# Substitutions in a minibinder against a DUF4357 domain-containing protein

The target was a DUF4357 domain-containing protein from Eubacteriales: MELYLKKPSSGVSAVGEYDFEAGTMTVKKGSTVSENVHSDGKFRSAKSVARYREIHCEGATVKEDVVFKSASTAANFITGRSTNGLIAWKDAEGRTLKELMSE

The starting design was a 90-residue minibinder: SNKYEDAYLQFQFEKAQELADDVIDKKMSYKERKKKYGKYFSKRQFNLIYIYAKKFEDKYLDYISMVLSFGEDLKGIDFSGVDLSEVDFQ

Predicted complex (target, then binder):
């Protein structure tokens, strides 16, 4: 299922393919990530996010499809901060992944 | 979606990540973590966050949002290798 994570105030616009059976999120090539990764010591994933961006991004643009084991890990990669993927990922109608999982 | 509920779930996720990070870094006792973070969760949610942080470390994010959004019913989870001696399930 194709889902979207958009935060216009920070320039974030991502497209993901969610596999409900595997629970995986594939972030699609061409998605835009946040400019910065939060590094205040309270975001444990900051180093992993930065490393993944060095490998898979050109500037703020995802240059190849990236498979993540969860919606939240993908959301952290996109936003560069602690982000609940079940709330942040939405379909074209604005339904959250949490709502879609309850169908 | 209800934007108030979504904002609360995002706040709760941030607190769960802080709790899990403290568990992984072993900076506080179980009692101290319960005193600091217990008010944000049900007893079952708090214990499951602790267990998942201990078992999965860097991968705990895969499980925490599910615990918070769909409640406590994560039956079939394999707890082998996790020290549960300090966890109060009742």
């Amino acid at each position: 299922m194709e889902l979207y994570l958009k935060k216009p105030s920070s320039g974030v616009s991502a497209v993901g393919e969610y596999d409900f059976e595997a629970g995986t999120m594939t972030v699609k090539k061409g998605s835009t990530v946040s400019e910065n990764v939060h590094s205040d010591g309270k975001f444990r994933s900051a180093k992993s996010v930065a490393r993944y961006r060095e490998i898979h991004c050109e500037g703020a643009t995802v240059k190849e499809d990236v498979v993540f084991k969860s919606a939240s890990t993908a959301a952290n990669f996109i936003t560069g901060r602690s982000t609940n993927g079940l709330i942040a990922w939405k379909d074209a109608e604005g339904r959250t992944l949490k709502e879609l999982m309850s169908e | 979606s209800n934007k108030y509920e979504d904002a609360y779930l995002q706040f709760q996720f941030e607190k769960a990540q802080e709790l899990a990070d403290d568990v992984i870094d072993k900076k506080m006792s179980y009692k101290e973590r319960k005193k600091k973070y217990g008010k944000y969760f049900s007893k079952r949610q708090f214990n499951l966050i602790y267990i998942y942080a201990k078992k999965f470390e860097d991968k705990y994010l895969d499980y925490i949002s599910m615990v918070l959004s769909f409640g406590e019913d994560l039956k079939g989870i394999d707890f082998s290798g996790v020290d549960l001696s300090e966890v109060d399930f009742q």

The binder engaged the site mainly through two helices. Helix 1 ran along target S82, T83, N84 and I87 and reached target R44, while helix 4 covered target S70, S72, L86, K98 and M101. All structures and binding outcomes were computed, and none was measured. Each trial was compared with the parent sequence, the best design up to that point. Substitutions always refer to the binder.

## Trial 1: D6E and F13V

The D6E/F13V mutant looked like a large step backward in predicted binding. In helix 1, D6 had rested against target I87, and F13 against target S72, T83 and N84. No reliable complex emerged, possibly because valine covers much less surface than phenylalanine.

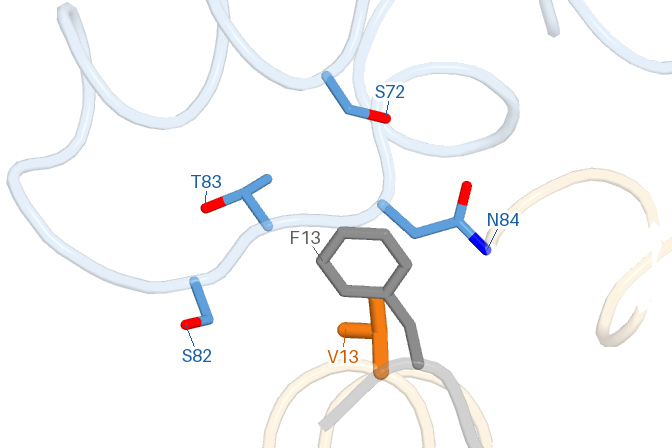
F13V beside target S72, T83 and N84, with the old side chain in gray, the new in orange and target residues in blue. Here and below, any dashes link polar atoms that lie close in one sampled model; the discussion ignores those that don't recur across predictions.

## Trial 2: I24V and S65A

I24V with S65A amounted to an upgrade in predicted binding. V24, in helix 1, lost the contact with target R44. A65, in helix 4, gave up a hydrogen bond to target S72 but still touched target L86, a nonpolar neighbor that may suit a methyl group. Both substitutions were carried forward.

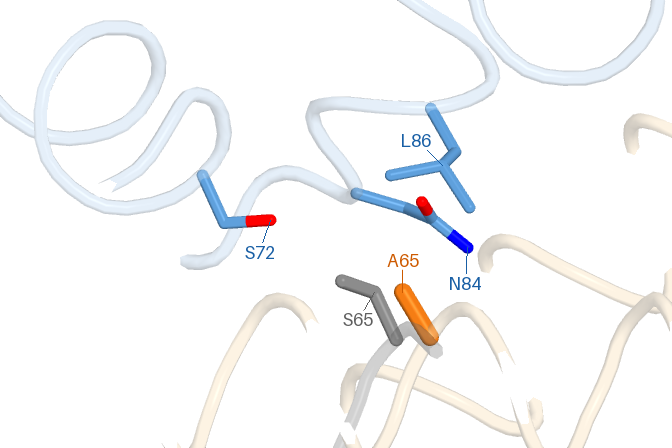
S65A near target S72, N84 and L86.

## Trial 3: K59P, L61A and F70M

Following K59P, L61A and F70M, the binder was expected to bind far less tightly. Loop residue K59 had hydrogen-bonded to the backbone of target A22 and K69, which proline cannot do. In helix 4, L61 had only grazed the target, while F70 lay against target K98 and M101. The variant could not be placed with confidence.

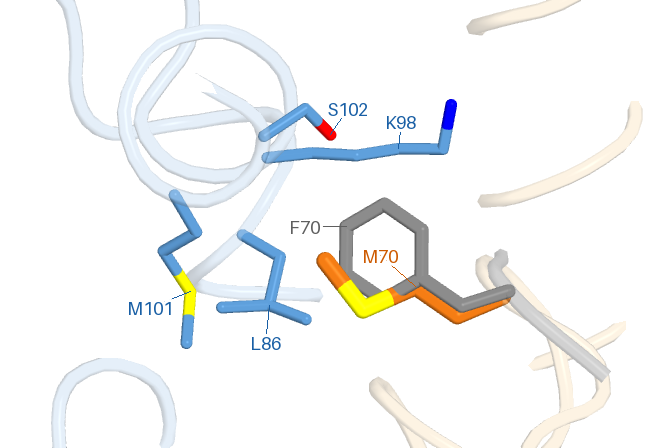
F70M near target L86, K98 and M101.

## Trial 4: Q17H, D58W and K59Y

The predicted effect of Q17H, D58W and K59Y was detrimental. H17, in helix 1, kept a hydrogen bond to target S82, lost one to target S45 and met target F43. In the loop, W58 gave up a salt bridge with target K69. Y59 bonded to that lysine but lost the backbone hydrogen bonds of K59, which may have anchored the loop.

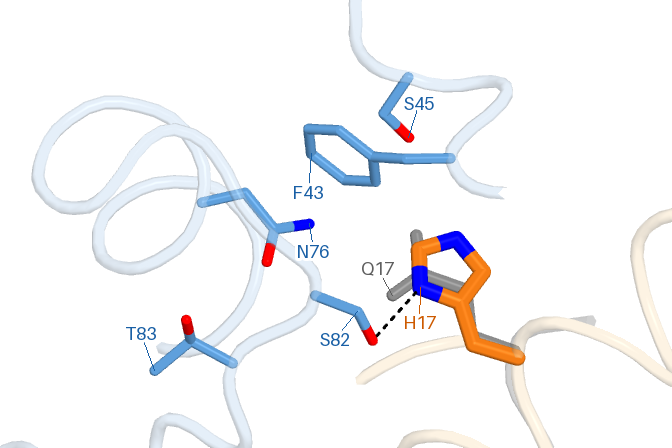
Q17H near target F43, S45 and S82.

## Trial 5: F13W, Q17N and A65D

F13W, Q17N and A65D seemed to hurt modelled binding severely. W13 kept the old contacts and added a hydrogen bond to target S82, while the shorter N17 lost its bonds to target S45 and S82. D65 bonded to target A71 and S72 but put a charge beside target L86. The binder shifted, so the new bonds may have come at the expense of overall fit.

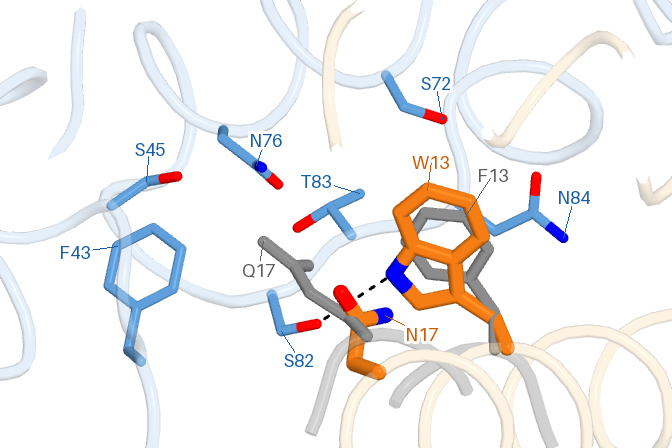
F13W and Q17N near target S45, S82, T83 and N84.

## Trial 6: D6N and S69I

The D6N/S69I mutant looked like a major setback in predicted binding. In the parent sequence, D6 formed a salt bridge with target K98, and S69 in helix 4 touched the same lysine. Removing the charge and adding bulk could both disturb this patch, although no dependable model was obtained.

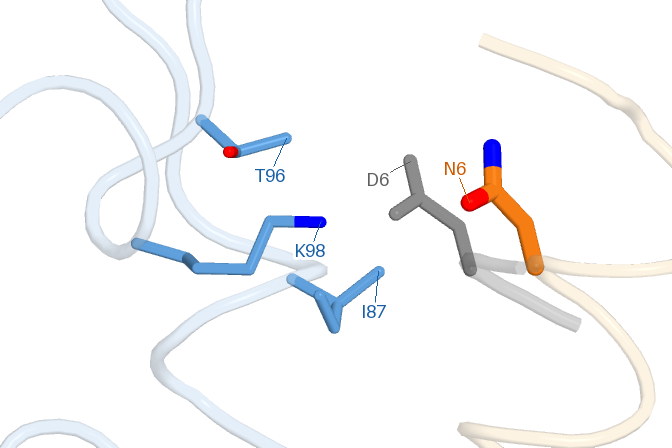
D6N, overlaid on the parent's pose, near target I87, T96 and K98.

## Trial 7: D6Y and F70E

D6Y with F70E represented a steep downgrade in predicted binding, and the binder's position became uncertain. Tyrosine cannot reproduce the salt bridge from D6 to target K98. Glutamate is probably a poor replacement for a ring lying against target M101 and K98.

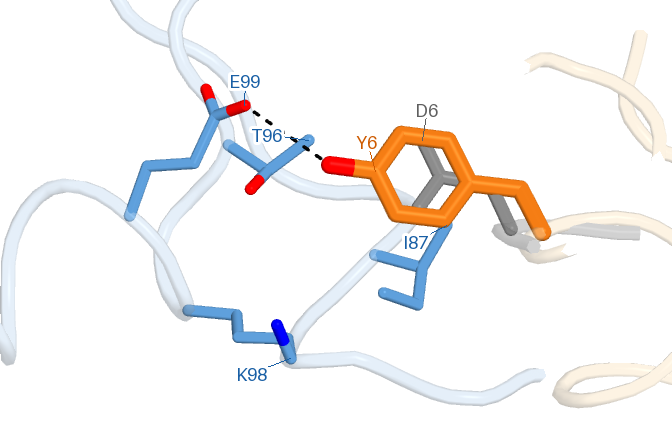
D6Y near target I87, K98 and E99.

## Trial 8: F13Y and M66T

With F13Y and M66T, the binder was expected to bind much more weakly. Y13 kept target T83 and N84 but lost target S72. In helix 4, M66 had reached target L86 and M101, whereas the short, polar T66 only brushed L86, suggesting an underfilled hydrophobic patch. The D6 salt bridge and the K59 hydrogen bonds also disappeared.

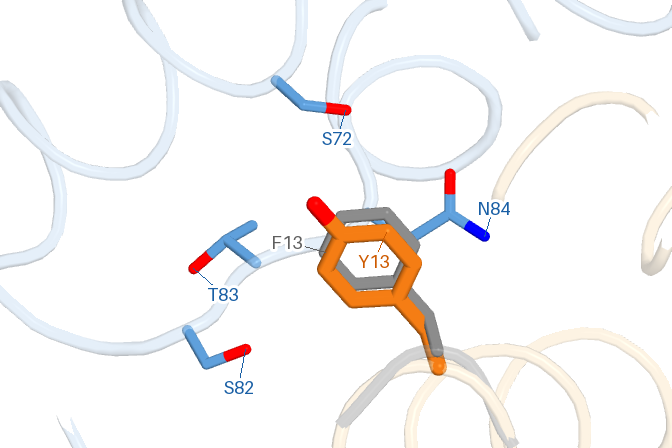
F13Y near target S72, T83 and N84.

## Trial 9: D6Y and D62E

The computed effect of D6Y and D62E was strongly unfavorable. Y6 gained contacts with target T96 and E99 but lost the salt bridge to target K98. In helix 4, E62 kept the hydrogen bonds of D62 to target A71 and S72 but no longer sat against A71. Binder S1 and K59 also lost bonds, suggesting that the larger side chains unsettled the wider interface.

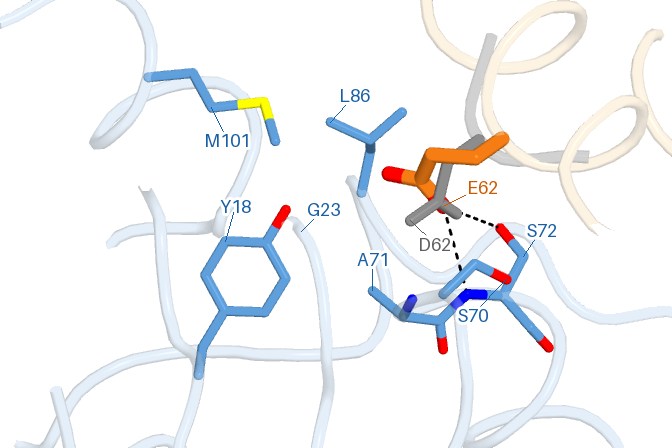
D62E near target S70, A71 and S72.

## Trial 10: L61Y and D62V

L61Y and D62V appeared to harm predicted binding greatly, leaving no trustworthy complex. D62 had accepted hydrogen bonds from the target backbone at A71 and S72, an arrangement typical of an aspartate capping the start of a helix. Valine cannot do this, and tyrosine may have crowded nearby target T73.

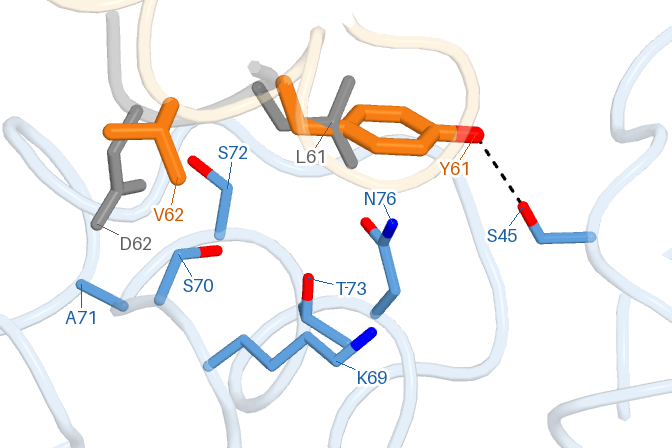
L61Y and D62V near target S70, A71, S72 and T73.

## Trial 11: E57K and M66D

The E57K/M66D mutant looked far poorer in predicted binding and had no well-defined placement. Loop residue E57 had made no lasting target contact, while M66 had covered target L86 and M101. Burying a carboxylate against those nonpolar side chains was the likelier cause.

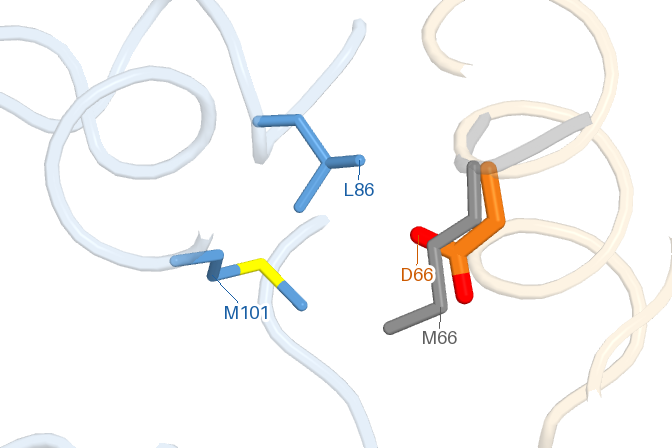
M66D near target L86 and M101.

## Trial 12: M66V and F70W

M66V with F70W was a marked downgrade in modelled binding. V66 scarcely reached target L86 and M101, and W70 kept target K98 but exchanged M101 for L86. Both residues remained hydrophobic, so length and shape probably mattered as well.

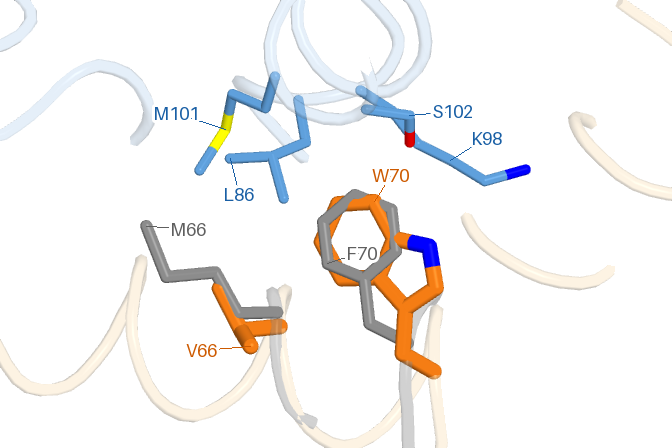
M66V and F70W near target L86, K98 and M101.

## Trial 13: K59G and L61I

After K59G and L61I, the binder was expected to hold the target far less tightly. I61 settled against target S72, but G59 lost the bonds to the backbone of target A22 and K69, and the D6 salt bridge vanished. This again suggested an anchoring role for K59.

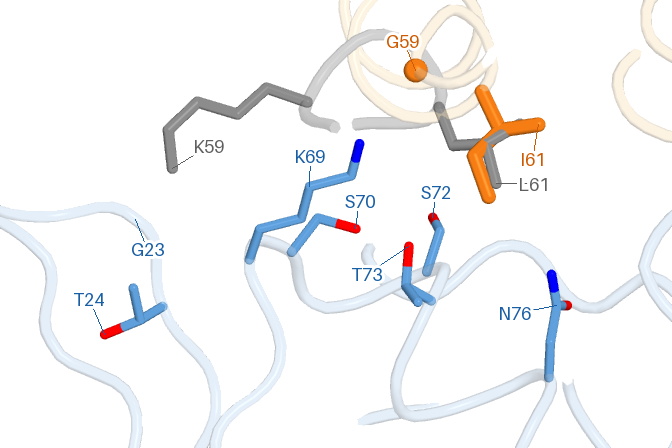
K59G and L61I near target K69, S70 and S72.

## Trial 14: L9F and D25R

The predicted effect of L9F and D25R was highly detrimental, and no credible complex was found. In helix 1, L9 had leaned on target I87, where a ring may not fit. D25 had formed a salt bridge with target R44, which an arginine would tend to repel.

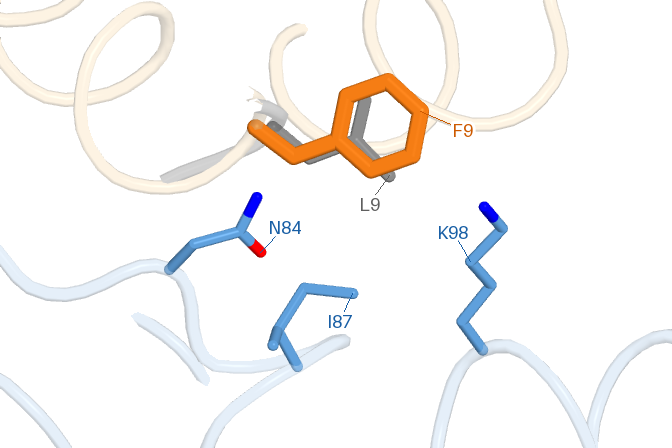
L9F near target N84, I87 and K98.

## Trial 15: Y52L and D58G

Y52L and D58G seemed to help predicted binding. Position 52, in helix 3, had no persistent target contact before or after, and G58 gave up the salt bridge with target K69. The contacts did not explain the gain, although glycine may have relaxed the loop. Both substitutions were carried forward.

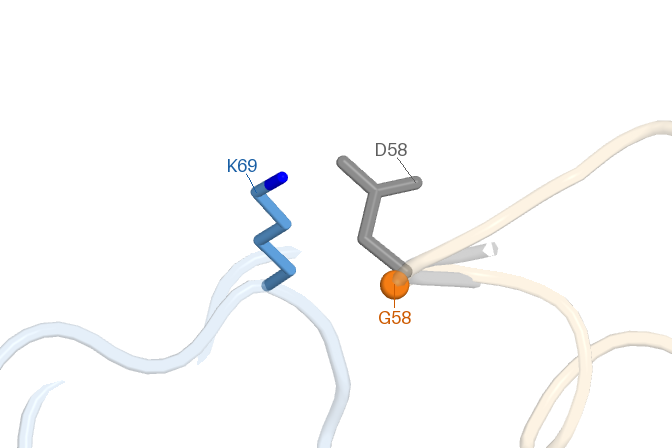
D58G near target K69.

## Trial 16: K3S, Y60R and L61D

The K3S/Y60R/L61D mutant looked like an improvement in predicted binding. Positions 3 and 60 made no regular target contact. L61 had simply rested against target S72, whereas D61 added hydrogen bonds to target S70 and T73. A carboxylate probably suited these hydroxyl-bearing residues, although it was not tested alone. Binder Q17 lost its hydrogen bonds, and F13 its contact with target S72. All three substitutions were carried forward.

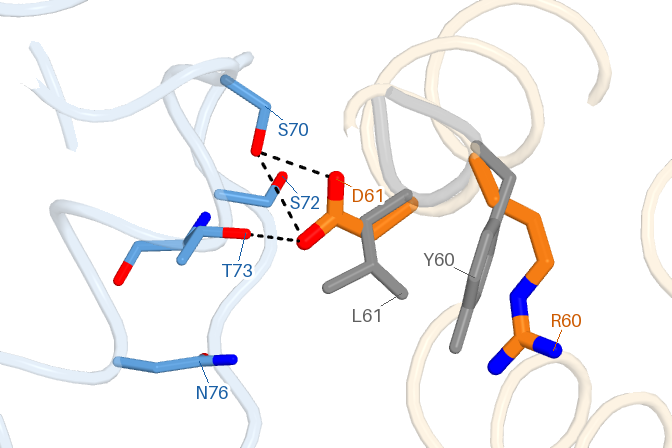
Y60R and L61D with target S70, S72 and T73.

## Trial 17: L9Y, E14Y and D25R

L9Y, E14Y and D25R together were a severe downgrade in predicted binding, with no reliable placement. E14, in helix 1, had only skimmed target R81 and S82. As in trial 14, a ring replaced the leucine beside target I87 and an arginine replaced a partner of target R44, so the two effects could not be separated.

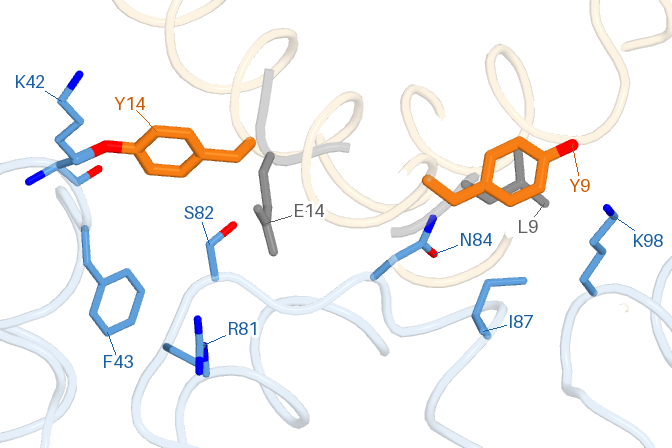
L9Y and E14Y near target R81, S82 and I87.

## Trial 18: S1D, E18A and A65V

Following S1D, E18A and A65V, much weaker binding was expected, and the complex was poorly defined. S1 had bonded through its backbone to target E99, which an aspartate might repel. E18, in helix 1, had hardly reached target K42. A branched valine may have been too bulky for the space A65 occupied beside target L86.

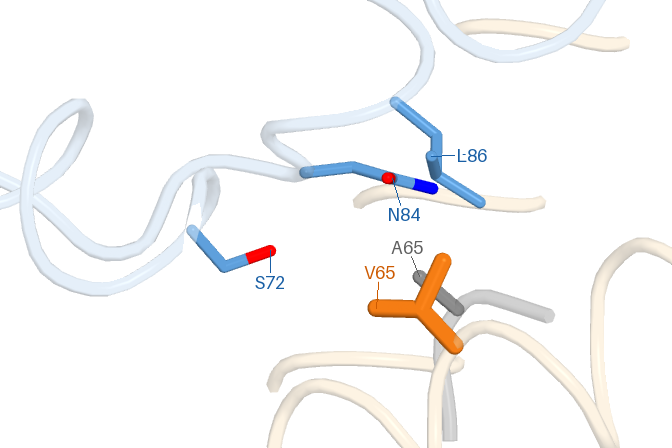
A65V near target S72, N84 and L86.

## The final design

The best design came from trial 16: SNSYEDAYLQFQFEKAQELADDVVDKKMSYKERKKKYGKYFSKRQFNLIYILAKKFEGKRDDYIAMVLSFGEDLKGIDFSGVDLSEVDFQ

It carried K3S, I24V, Y52L, D58G, Y60R, L61D and S65A. Its interface was modelled with confidence, and its predicted binding was far better than that of the starting design.

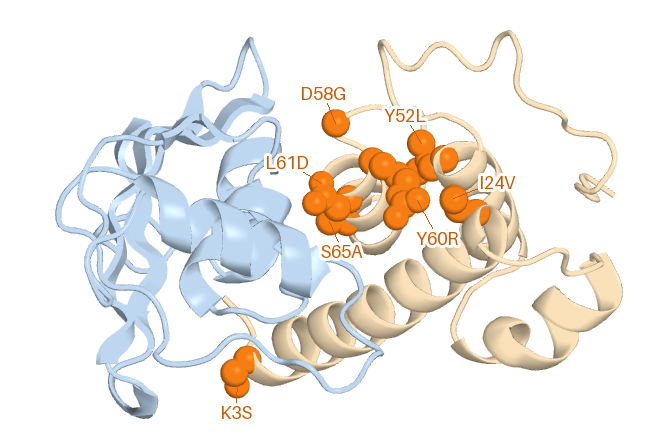
The final complex, with the target in pale blue, the binder in pale orange and side chains that differ from the start as orange spheres.

## What the target wants from a binder

The predictions favored a helix 4 with polar and hydrophobic parts. Aspartates at binder positions 61 and 62 hydrogen-bonded to the stretch from target S70 to T73. A small alanine at 65, a long methionine at 66 and phenylalanine at 70 covered target L86, K98 and M101. In the preceding loop, K59 held the target backbone, whereas the acid at 58 was dispensable.

In helix 1, the favored designs kept D6 paired with target K98, L9 against target I87, F13 over target T83 and N84, and D25 paired with target R44. Binder Q10, which bonded to the backbone of target S82 and N84, was never varied.

The models argued against short or charged residues at 66, enlargement at 65, rings at 9, a positive charge at 25, and replacement of D6, F13, K59, D62 or F70. Because every trial combined substitutions, these single-position preferences remain inferences.